Designing an antibody Fv against the bacterial regulator ImmR

How can antibody loops grip a surface crowded with charges of both signs? This site on ImmR, a helix-turn-helix transcriptional regulator, mixes lysines and acidic residues with a few aliphatic side chains, spread over helices and loops. A binder must make up for the water it displaces from these groups, and a charge that suits one may repel its neighbour.

Target sequence: MKYKVKIQELRKEKGLSQQELADKLNISQMMISKYENKSIDPSLERLVEIASILDVSLDELVEFNKIHDKYSKEIKNKW

Starting Fv: VH: QVQLQQPGAELVKPGASVKLSCKASGYFSKFELIHWVKQRPGHGLEWIGEINPSNGKTNYNEKIQKKATLTADKSSSTAFMQLSSLTSEDSAVYYCARDRFGTGFSVWGAGTTVTVSS VL: DILLTQSPAILSVSPGERVSFSCRASQSVSAQLHWYQQRTNGSPRLLIKYTKRLASGIPSRFSGSGSGTDFTLSINSVESEDIANYYCQQQKKLPWTFGSGTKLEIK

Folding the sequences together gives this model.
Amino acid sequence: MKYKVKIQELRKEKGLSQQELADKLNISQMMISKYENKSIDPSLERLVEIASILDVSLDELVEFNKIHDKYSKEIKNKW
Amino acid sequence: QVQLQQPGAELVKPGASVKLSCKASGYFSKFELIHWVKQRPGHGLEWIGEINPSNGKTNYNEKIQKKATLTADKSSSTAFMQLSSLTSEDSAVYYCARDRFGTGFSVWGAGTTVTVSS
Amino acid sequence: DILLTQSPAILSVSPGERVSFSCRASQSVSAQLHWYQQRTNGSPRLLIKYTKRLASGIPSRFSGSGSGTDFTLSINSVESEDIANYYCQQQKKLPWTFGSGTKLEIK
């Protein structure tokens, strides 16, 4: 299962272009495009930076509740 | 939560300079800006400028007479604003505020009241 | 520079009433508009960031809406502690600018 990182949705909610977000991170706009189309996963350090700039929790950025609910069901089914 | 500490008041003579301090209770991160905002009695908020304490880069409000010079000292976690050639129109409360690159000014100092008197 | 026009200059309401503050930008600021509260003799306090997100510790009676050039701050049930000046601020284009403010009074 691939992780869902809500970079595009949250970026658009904040009214930021890909270039504006890239500039804040000091990376290329191409890299933002790759994160958003999921061809590259951000590192943990990059996720923290993105969450800070987008002003969201890591939980919101990665949809933690959906992942947590799925893993909790899988763990309980193995008992 | 990080706090910003400012001295309460400064009394200065016309033509003099003053250096206002803004001390953070923690270390500056690389994605933080310190802004300076002026508020005269009966007036709203006026953005003076910003500094990135991690690299020293500044932006100033070009519409305001260039009276301010912004600096920062990472080792003491302190930002400074020097105001020069003071006149009575510079009498105001000066705030420093913390921002993470456009996410809003989430932490404000209590402000320093600068009084320029002849 | 982007001019932010706030109207009205003074709002006077009774406790428990809904109130709305208007902020109009001279050009689009997309969603990069923030709202601040400043009580008498106090520092400004961030209320709403990015048009509609509540800042940390802000009661849910505060809300924000709008986009582009027209923005609204609302309090759905005014309390006496809400007596203050309210300012909008844009962070889309340098220099950052604040609106002229709206004073909230309680009848």

All structures and binding outcomes here come from computational prediction, not experiment. H: and L: mark the binder's heavy and light chains, and unprefixed residues belong to the target. Numbering is sequential along each chain. Every variant is built on and compared with the incumbent, the best design so far, initially the starting Fv.

1. What does L:Y50→Q, in CDR-L2, do to binding? Prediction: Predicted binding is weaker. L:Y50 packs against K14 on a target helix, whereas the glutamine variant has no reliable pose. A lysine's long hydrocarbon stem can lie against an aromatic face, which a flexible amide probably replaces poorly.

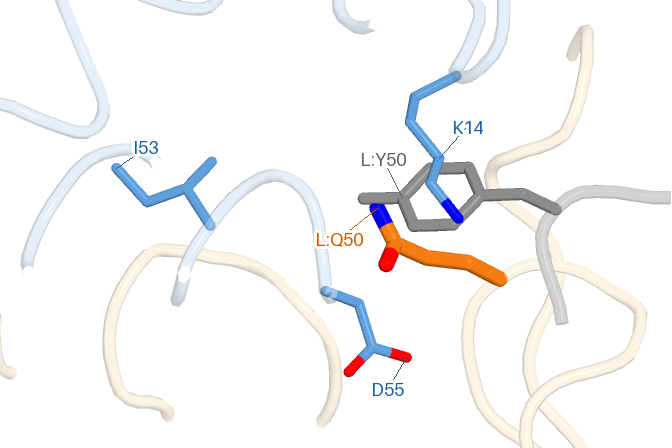
L:Y50→Q near K14, I53 and D55, with the old side chain in gray, the new one in orange and target residues in blue. The close-ups each come from a single predicted structure, whose polar contacts are dashed; some don't hold up in repeat predictions, and the text doesn't count them.

2. How does L:Y50→H fare together with L:K52→N, also in CDR-L2? Prediction: The pair is predicted to destabilize the complex. In the incumbent, L:Y50 rests on K14 and L:K52 only grazes E13; the variant cannot be placed with confidence. The smaller, more polar ring may cover K14 less well, but losing a positive charge near E13 could also contribute.

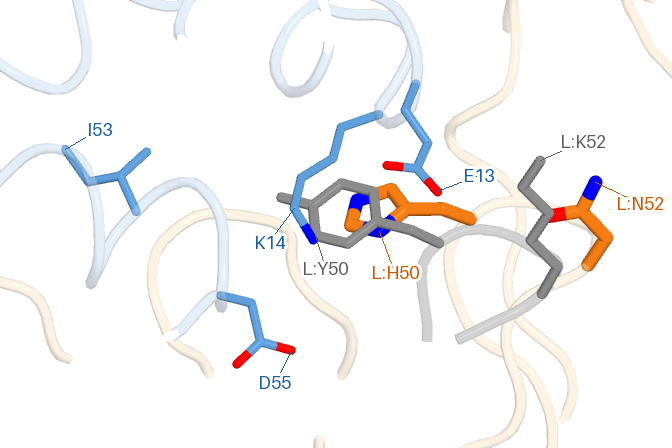
L:Y50→H and L:K52→N with E13, K14, I53 and D55.

3. What follows from H:F31→W in CDR-H1 and L:A31→M in CDR-L1? Prediction: Predicted affinity is essentially unchanged. H:F31 packs on the helical residues E49 and I53, while tryptophan retains only E49. Methionine keeps the alanine's contact with K14 and extends to G15. A loss and a gain may cancel, or both may matter little. Neither replacement is kept.

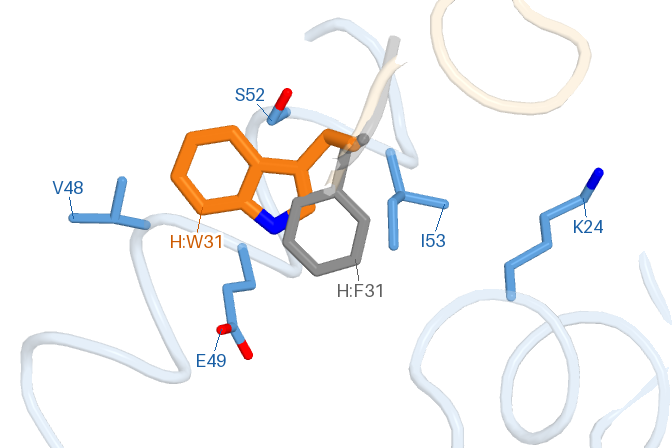
H:F31→W with K24, V48, E49, S52 and I53.

4. What is the effect of H:F31→H alone? Prediction: This variant ranks worse. The phenyl ring's packing on E49 and I53 gives way to an uncertain binding geometry. Isoleucine offers no side-chain partner for histidine's nitrogens, so this patch plausibly prefers a larger, less polar ring.

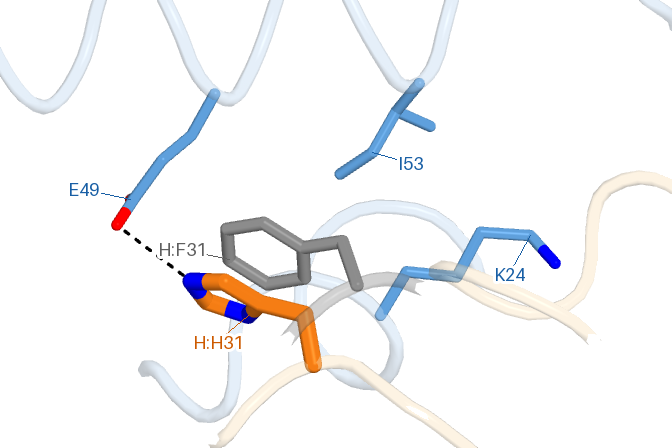
H:F31→H beside K24, E49 and I53.

5. How does H:F31→Q combine with H:F101→P in CDR-H3? Prediction: Predicted affinity decreases, and no dependable pose emerges. Besides H:F31's packing on E49 and I53, the pair puts at risk H:F101, which packs on K24 and hydrogen-bonds to it through the binder's backbone. Glutamine removes a hydrophobic ring, and proline constrains the loop and lacks a backbone NH. Either could be responsible.

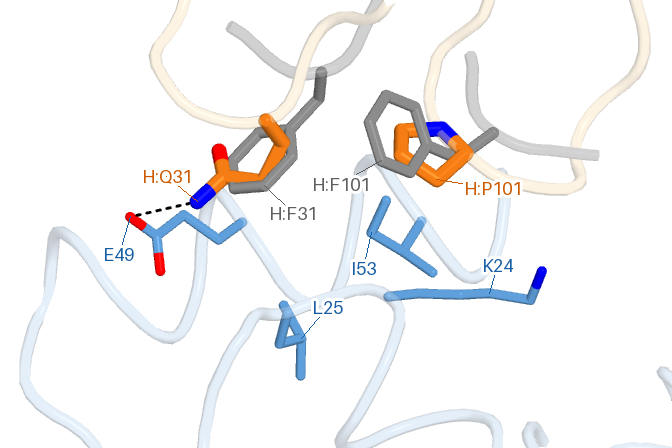
H:F31→Q and H:F101→P with K24, L25, E49 and I53.

6. What happens when H:F31→W accompanies H:G102→N in CDR-H3? Prediction: The variant is inferior by the score. The incumbent has H:F31 on E49 and I53 and H:G102 just brushing K24, but the new arrangement is unresolved. Tryptophan is tolerated in variant 3, which casts suspicion on losing glycine's compactness and flexibility. Its partner replacement differs there, however, so the cause stays open.

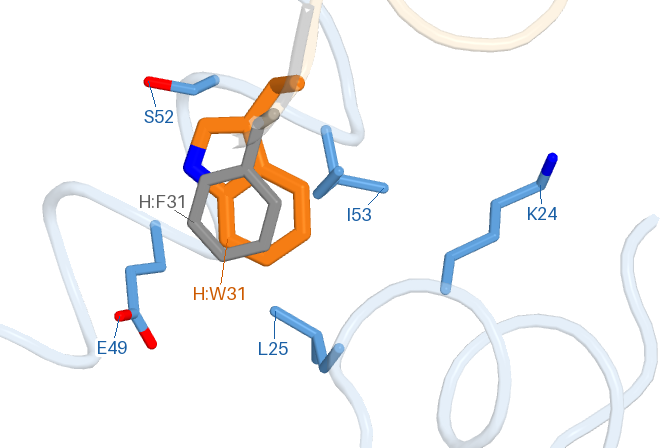
H:F31→W among K24, L25, E49, S52 and I53.

7. What comes of L:A31→D with L:K92→H in CDR-L3? Prediction: Modelled binding is weaker, with no trustworthy pose. L:A31 originally packs on K14, and L:K92 forms a salt bridge with E20. Aspartate might pair with K14 but also brings negative charge near E13, while the shorter, mostly neutral histidine is a poor substitute in a salt bridge. Their effects cannot be separated.

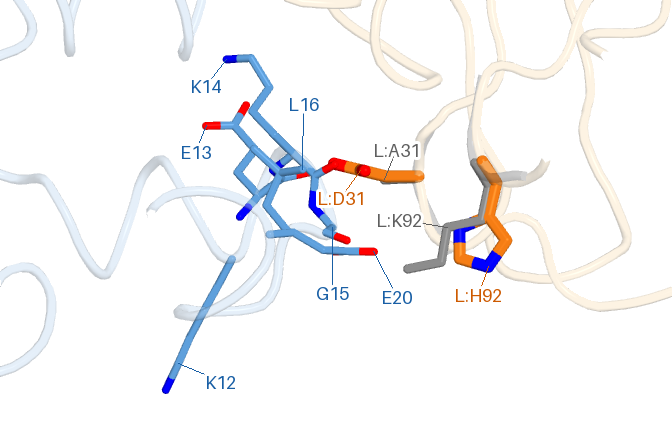
L:K92→H and L:A31→D laid onto the incumbent's pose, near E13, K14, G15 and E20.

8. What do H:R100→H in CDR-H3 and L:R53→H in CDR-L2 change? Prediction: The variant ranks about level with the incumbent, which stays. Either residue at H:100 makes only marginal contact with S52. L:R53 forms salt bridges with E13 and E60 but sits close to the like charge of K14. Histidine gives up those bridges and packs on K14, while L:K52 picks up a bridge to E13. That new pairing and the reduced repulsion may offset the loss.

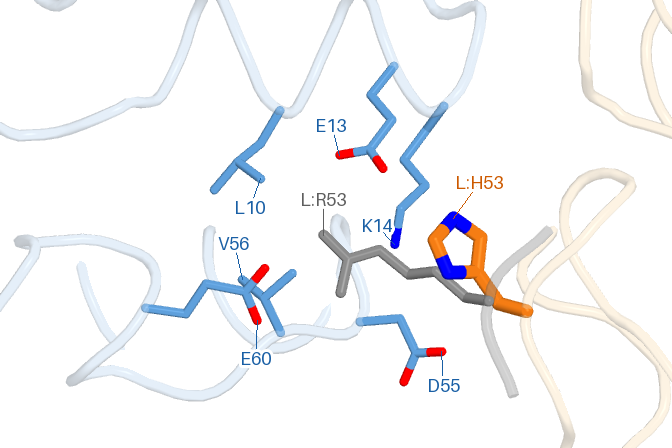
L:R53→H with L10, E13, K14 and E60.

9. How does L:A31→T fare by itself? Prediction: It is predicted to destabilize the complex. Alanine packs on K14, and with threonine the model finds no convincing placement. Because the longer methionine is accommodated in variant 3, size alone is an unlikely reason. Branching next to the backbone, or a hydroxyl in a tight spot, may be the trouble.

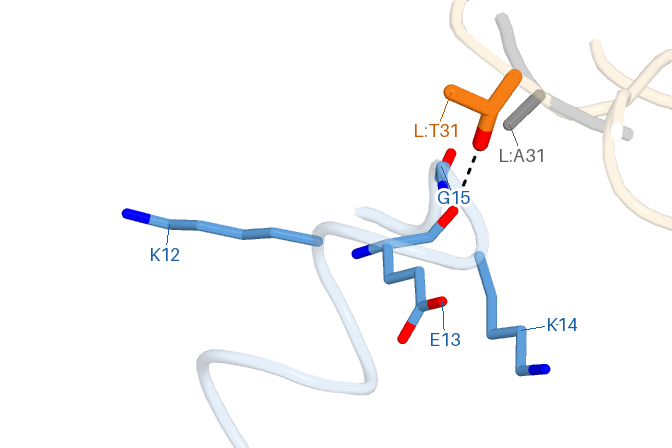
L:A31→T beside K12, E13, K14 and G15.

10. What results from H:L33→Y in CDR-H1 plus H:R100→K? Prediction: Predicted binding stays much the same. Neither leucine nor tyrosine at H:33 touches the target consistently, and lysine at H:100 only skims S52, as arginine does. Both positions seem peripheral in this design, and the pair is not adopted.

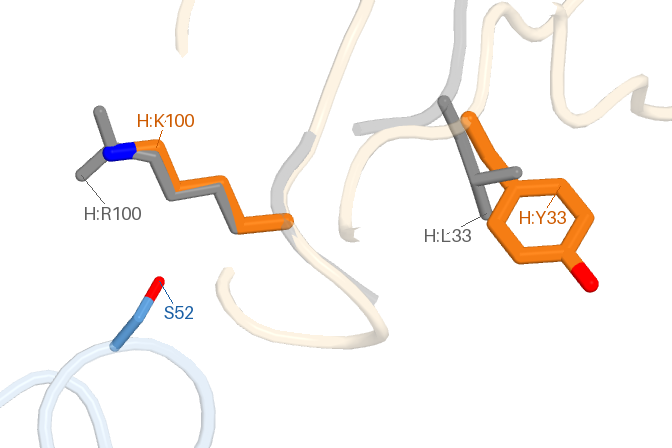
H:R100→K and H:L33→Y, shown with S52.

11. What does H:T103→S, in CDR-H3, bring? Prediction: There is no clear change in predicted affinity. Threonine lightly touches S52, I53 and D55, whereas serine packs on D55 alone. The methyl group appears to matter little, and the incumbent keeps its threonine.

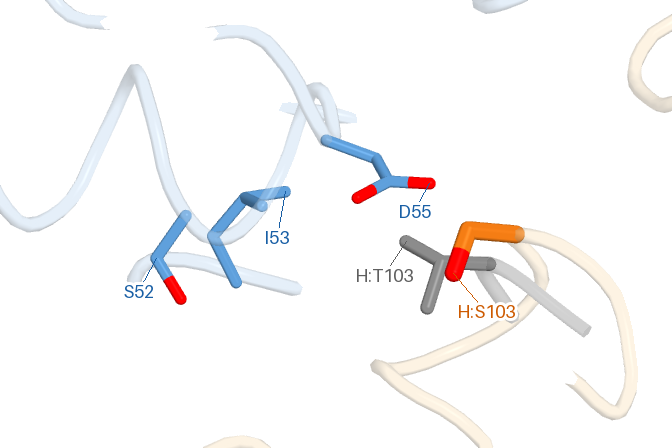
H:T103→S with S52, I53 and D55.

12. How does the complex respond to L:K92→W? Prediction: Predicted affinity decreases. The lysine's salt bridge to E20 cannot form with tryptophan, and the pose becomes uncertain. This single replacement suggests that E20 needs a positive partner here, although the indole's bulk may also interfere.

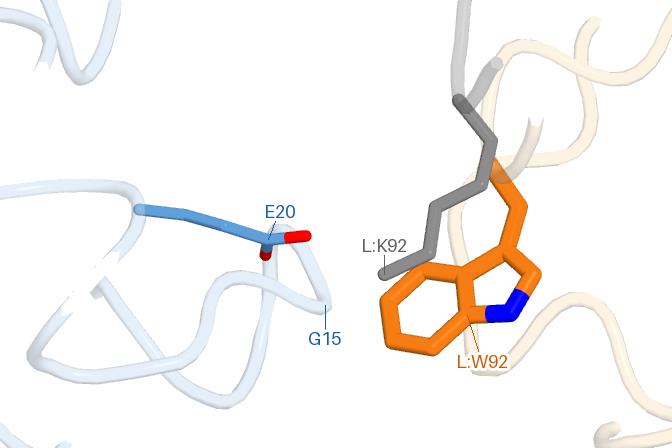
L:K92→W near G15 and E20.

13. What happens when H:S106→A in CDR-H3 joins L:A31→M? Prediction: Predicted binding is stronger, and this variant becomes the incumbent. Where L:A31 meets only K14, methionine lies across E13, K14 and G15, its flexible, unbranched chain apparently following the end of the helix. H:106 has no lasting target contact before or after. The added packing is the visible explanation, but methionine brings no net gain in variant 3, and H:A106 could help indirectly by shaping its loop.

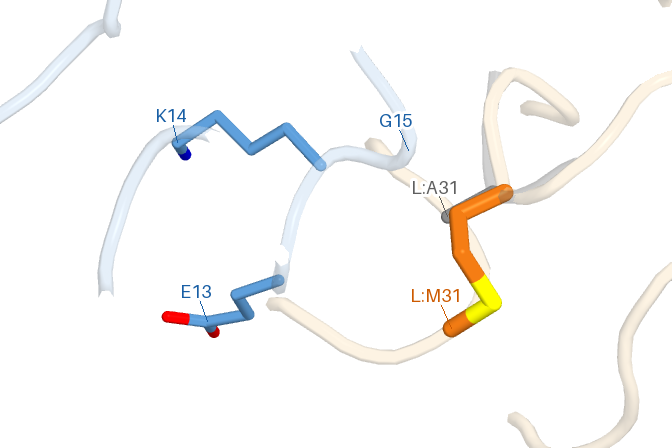
L:A31→M with E13, K14 and G15.

14. What is the effect of L:S30→T in CDR-L1 with L:Y50→F? Prediction: The pair is predicted to stabilize the complex, and both are carried forward. Like serine, L:T30 packs on G15 and hydrogen-bonds to its backbone. L:F50 preserves the packing on K14, so the tyrosine hydroxyl appears dispensable. Nearby, L:Q32 gains a hydrogen bond to E20 and L:R53 gains packing on K14. The light chain may settle more snugly, though neither replacement can be credited alone.

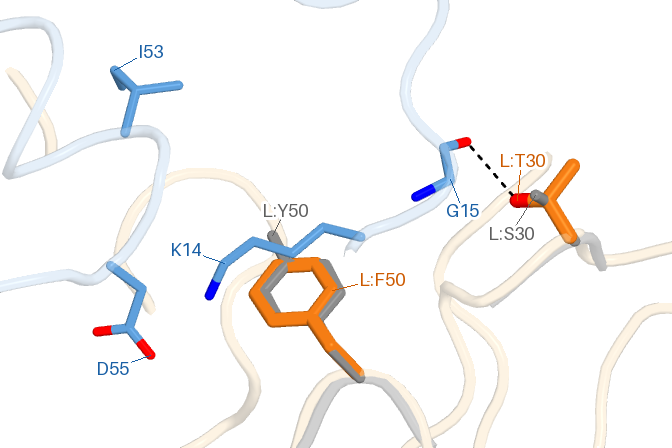
L:S30→T and L:Y50→F with K14, G15, I53 and D55.

15. How do H:R100→L and L:R53→I fare together? Prediction: The variant ranks worse. In the current incumbent, H:R100 forms a salt bridge with D55, while leucine makes no persistent contact. L:I53 keeps the packing on K14 but loses the bridges to E13 and E60. Leaving these acids without their partners probably costs more than is saved in repulsion from K14. Unlike in variant 8, H:R100 has a bridge to lose, and no substitute appears.

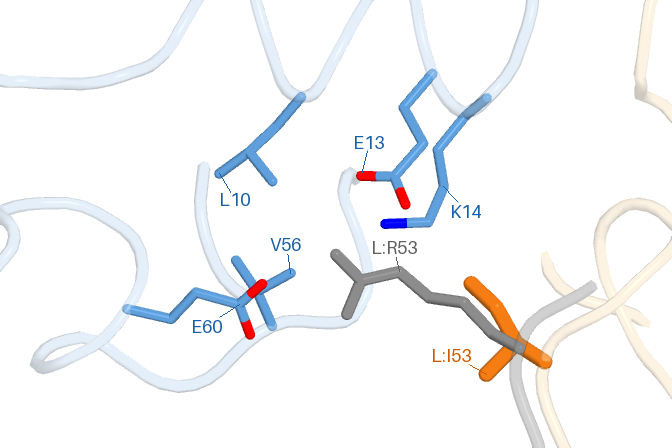
L:R53→I with L10, E13, K14 and E60.

16. What does H:F101→R do? Prediction: It is superior by the score and is kept. The incumbent's H:F101 packs on I53 and hydrogen-bonds to K24 through its own backbone. Arginine preserves both contacts and adds a hydrogen bond to the backbone of K24. In addition, H:F31 now packs on L25, and H:R100 hydrogen-bonds to the side chain and backbone of S52. Arginine's stem seems to supply the packing while its polar tip anchors the loop, despite the positive charge on K24.

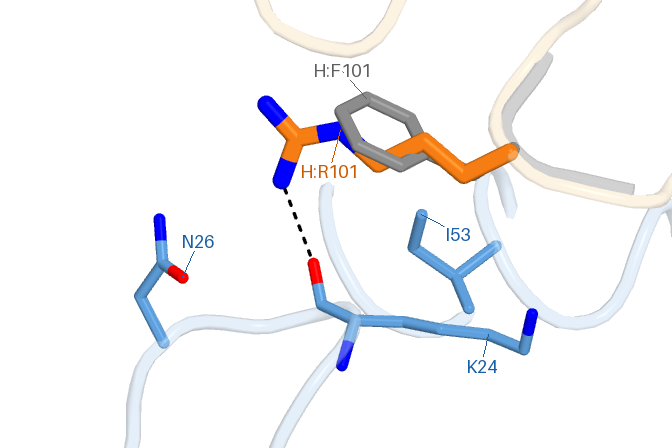
H:F101→R with K24, N26 and I53.

The best design is variant 16, which carries H:F101→R, H:S106→A, L:S30→T, L:A31→M and L:Y50→F. It ranks far better than the starting Fv, and its predicted interface is confident.

Final Fv: VH: QVQLQQPGAELVKPGASVKLSCKASGYFSKFELIHWVKQRPGHGLEWIGEINPSNGKTNYNEKIQKKATLTADKSSSTAFMQLSSLTSEDSAVYYCARDRRGTGFAVWGAGTTVTVSS VL: DILLTQSPAILSVSPGERVSFSCRASQSVTMQLHWYQQRTNGSPRLLIKFTKRLASGIPSRFSGSGSGTDFTLSINSVESEDIANYYCQQQKKLPWTFGSGTKLEIK

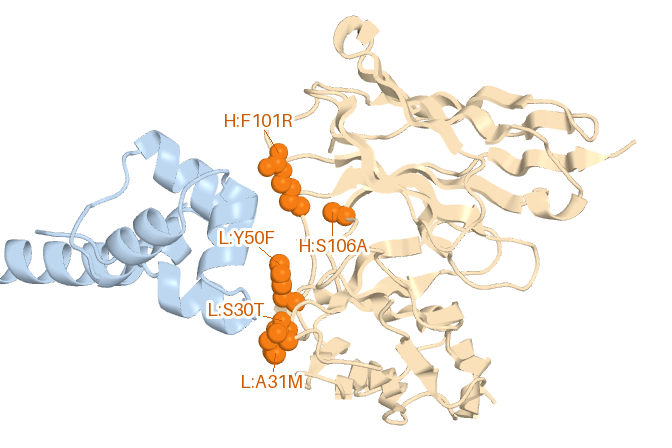
The final complex, with the target in pale blue, the binder in pale orange and side chains that differ from the start as orange spheres.

What does this target want from a binder? Around K14 and G15, the predictions favor close nonpolar packing from phenylalanine at L:50 and methionine at L:31, with backbone hydrogen bonds to G15 from L:Q32 and a small hydroxyl residue at L:30. On the patch formed by L25, E49 and I53, they favor phenylalanine at H:31. Beside it, arginine at H:101 offers both a stem to pack on I53 and a donor for the backbone of K24.

The best-ranked model also gives the site's acids positive partners: L:K92 for E20, L:R53 for E13 and E60, H:R100 and the framework residue L:K49 for D55, and H:K30 for E49. The roles of the last two are untested.

The predictions disfavor glutamine at L:50, histidine at H:31, threonine at L:31, and exchanging salt-bridging residues for hydrophobic ones. Histidine at L:50 or L:92, glutamine at H:31, aspartate at L:31, proline at H:101 and asparagine at H:102 or L:52 are suspect too, though each appears only within a pair of replacements.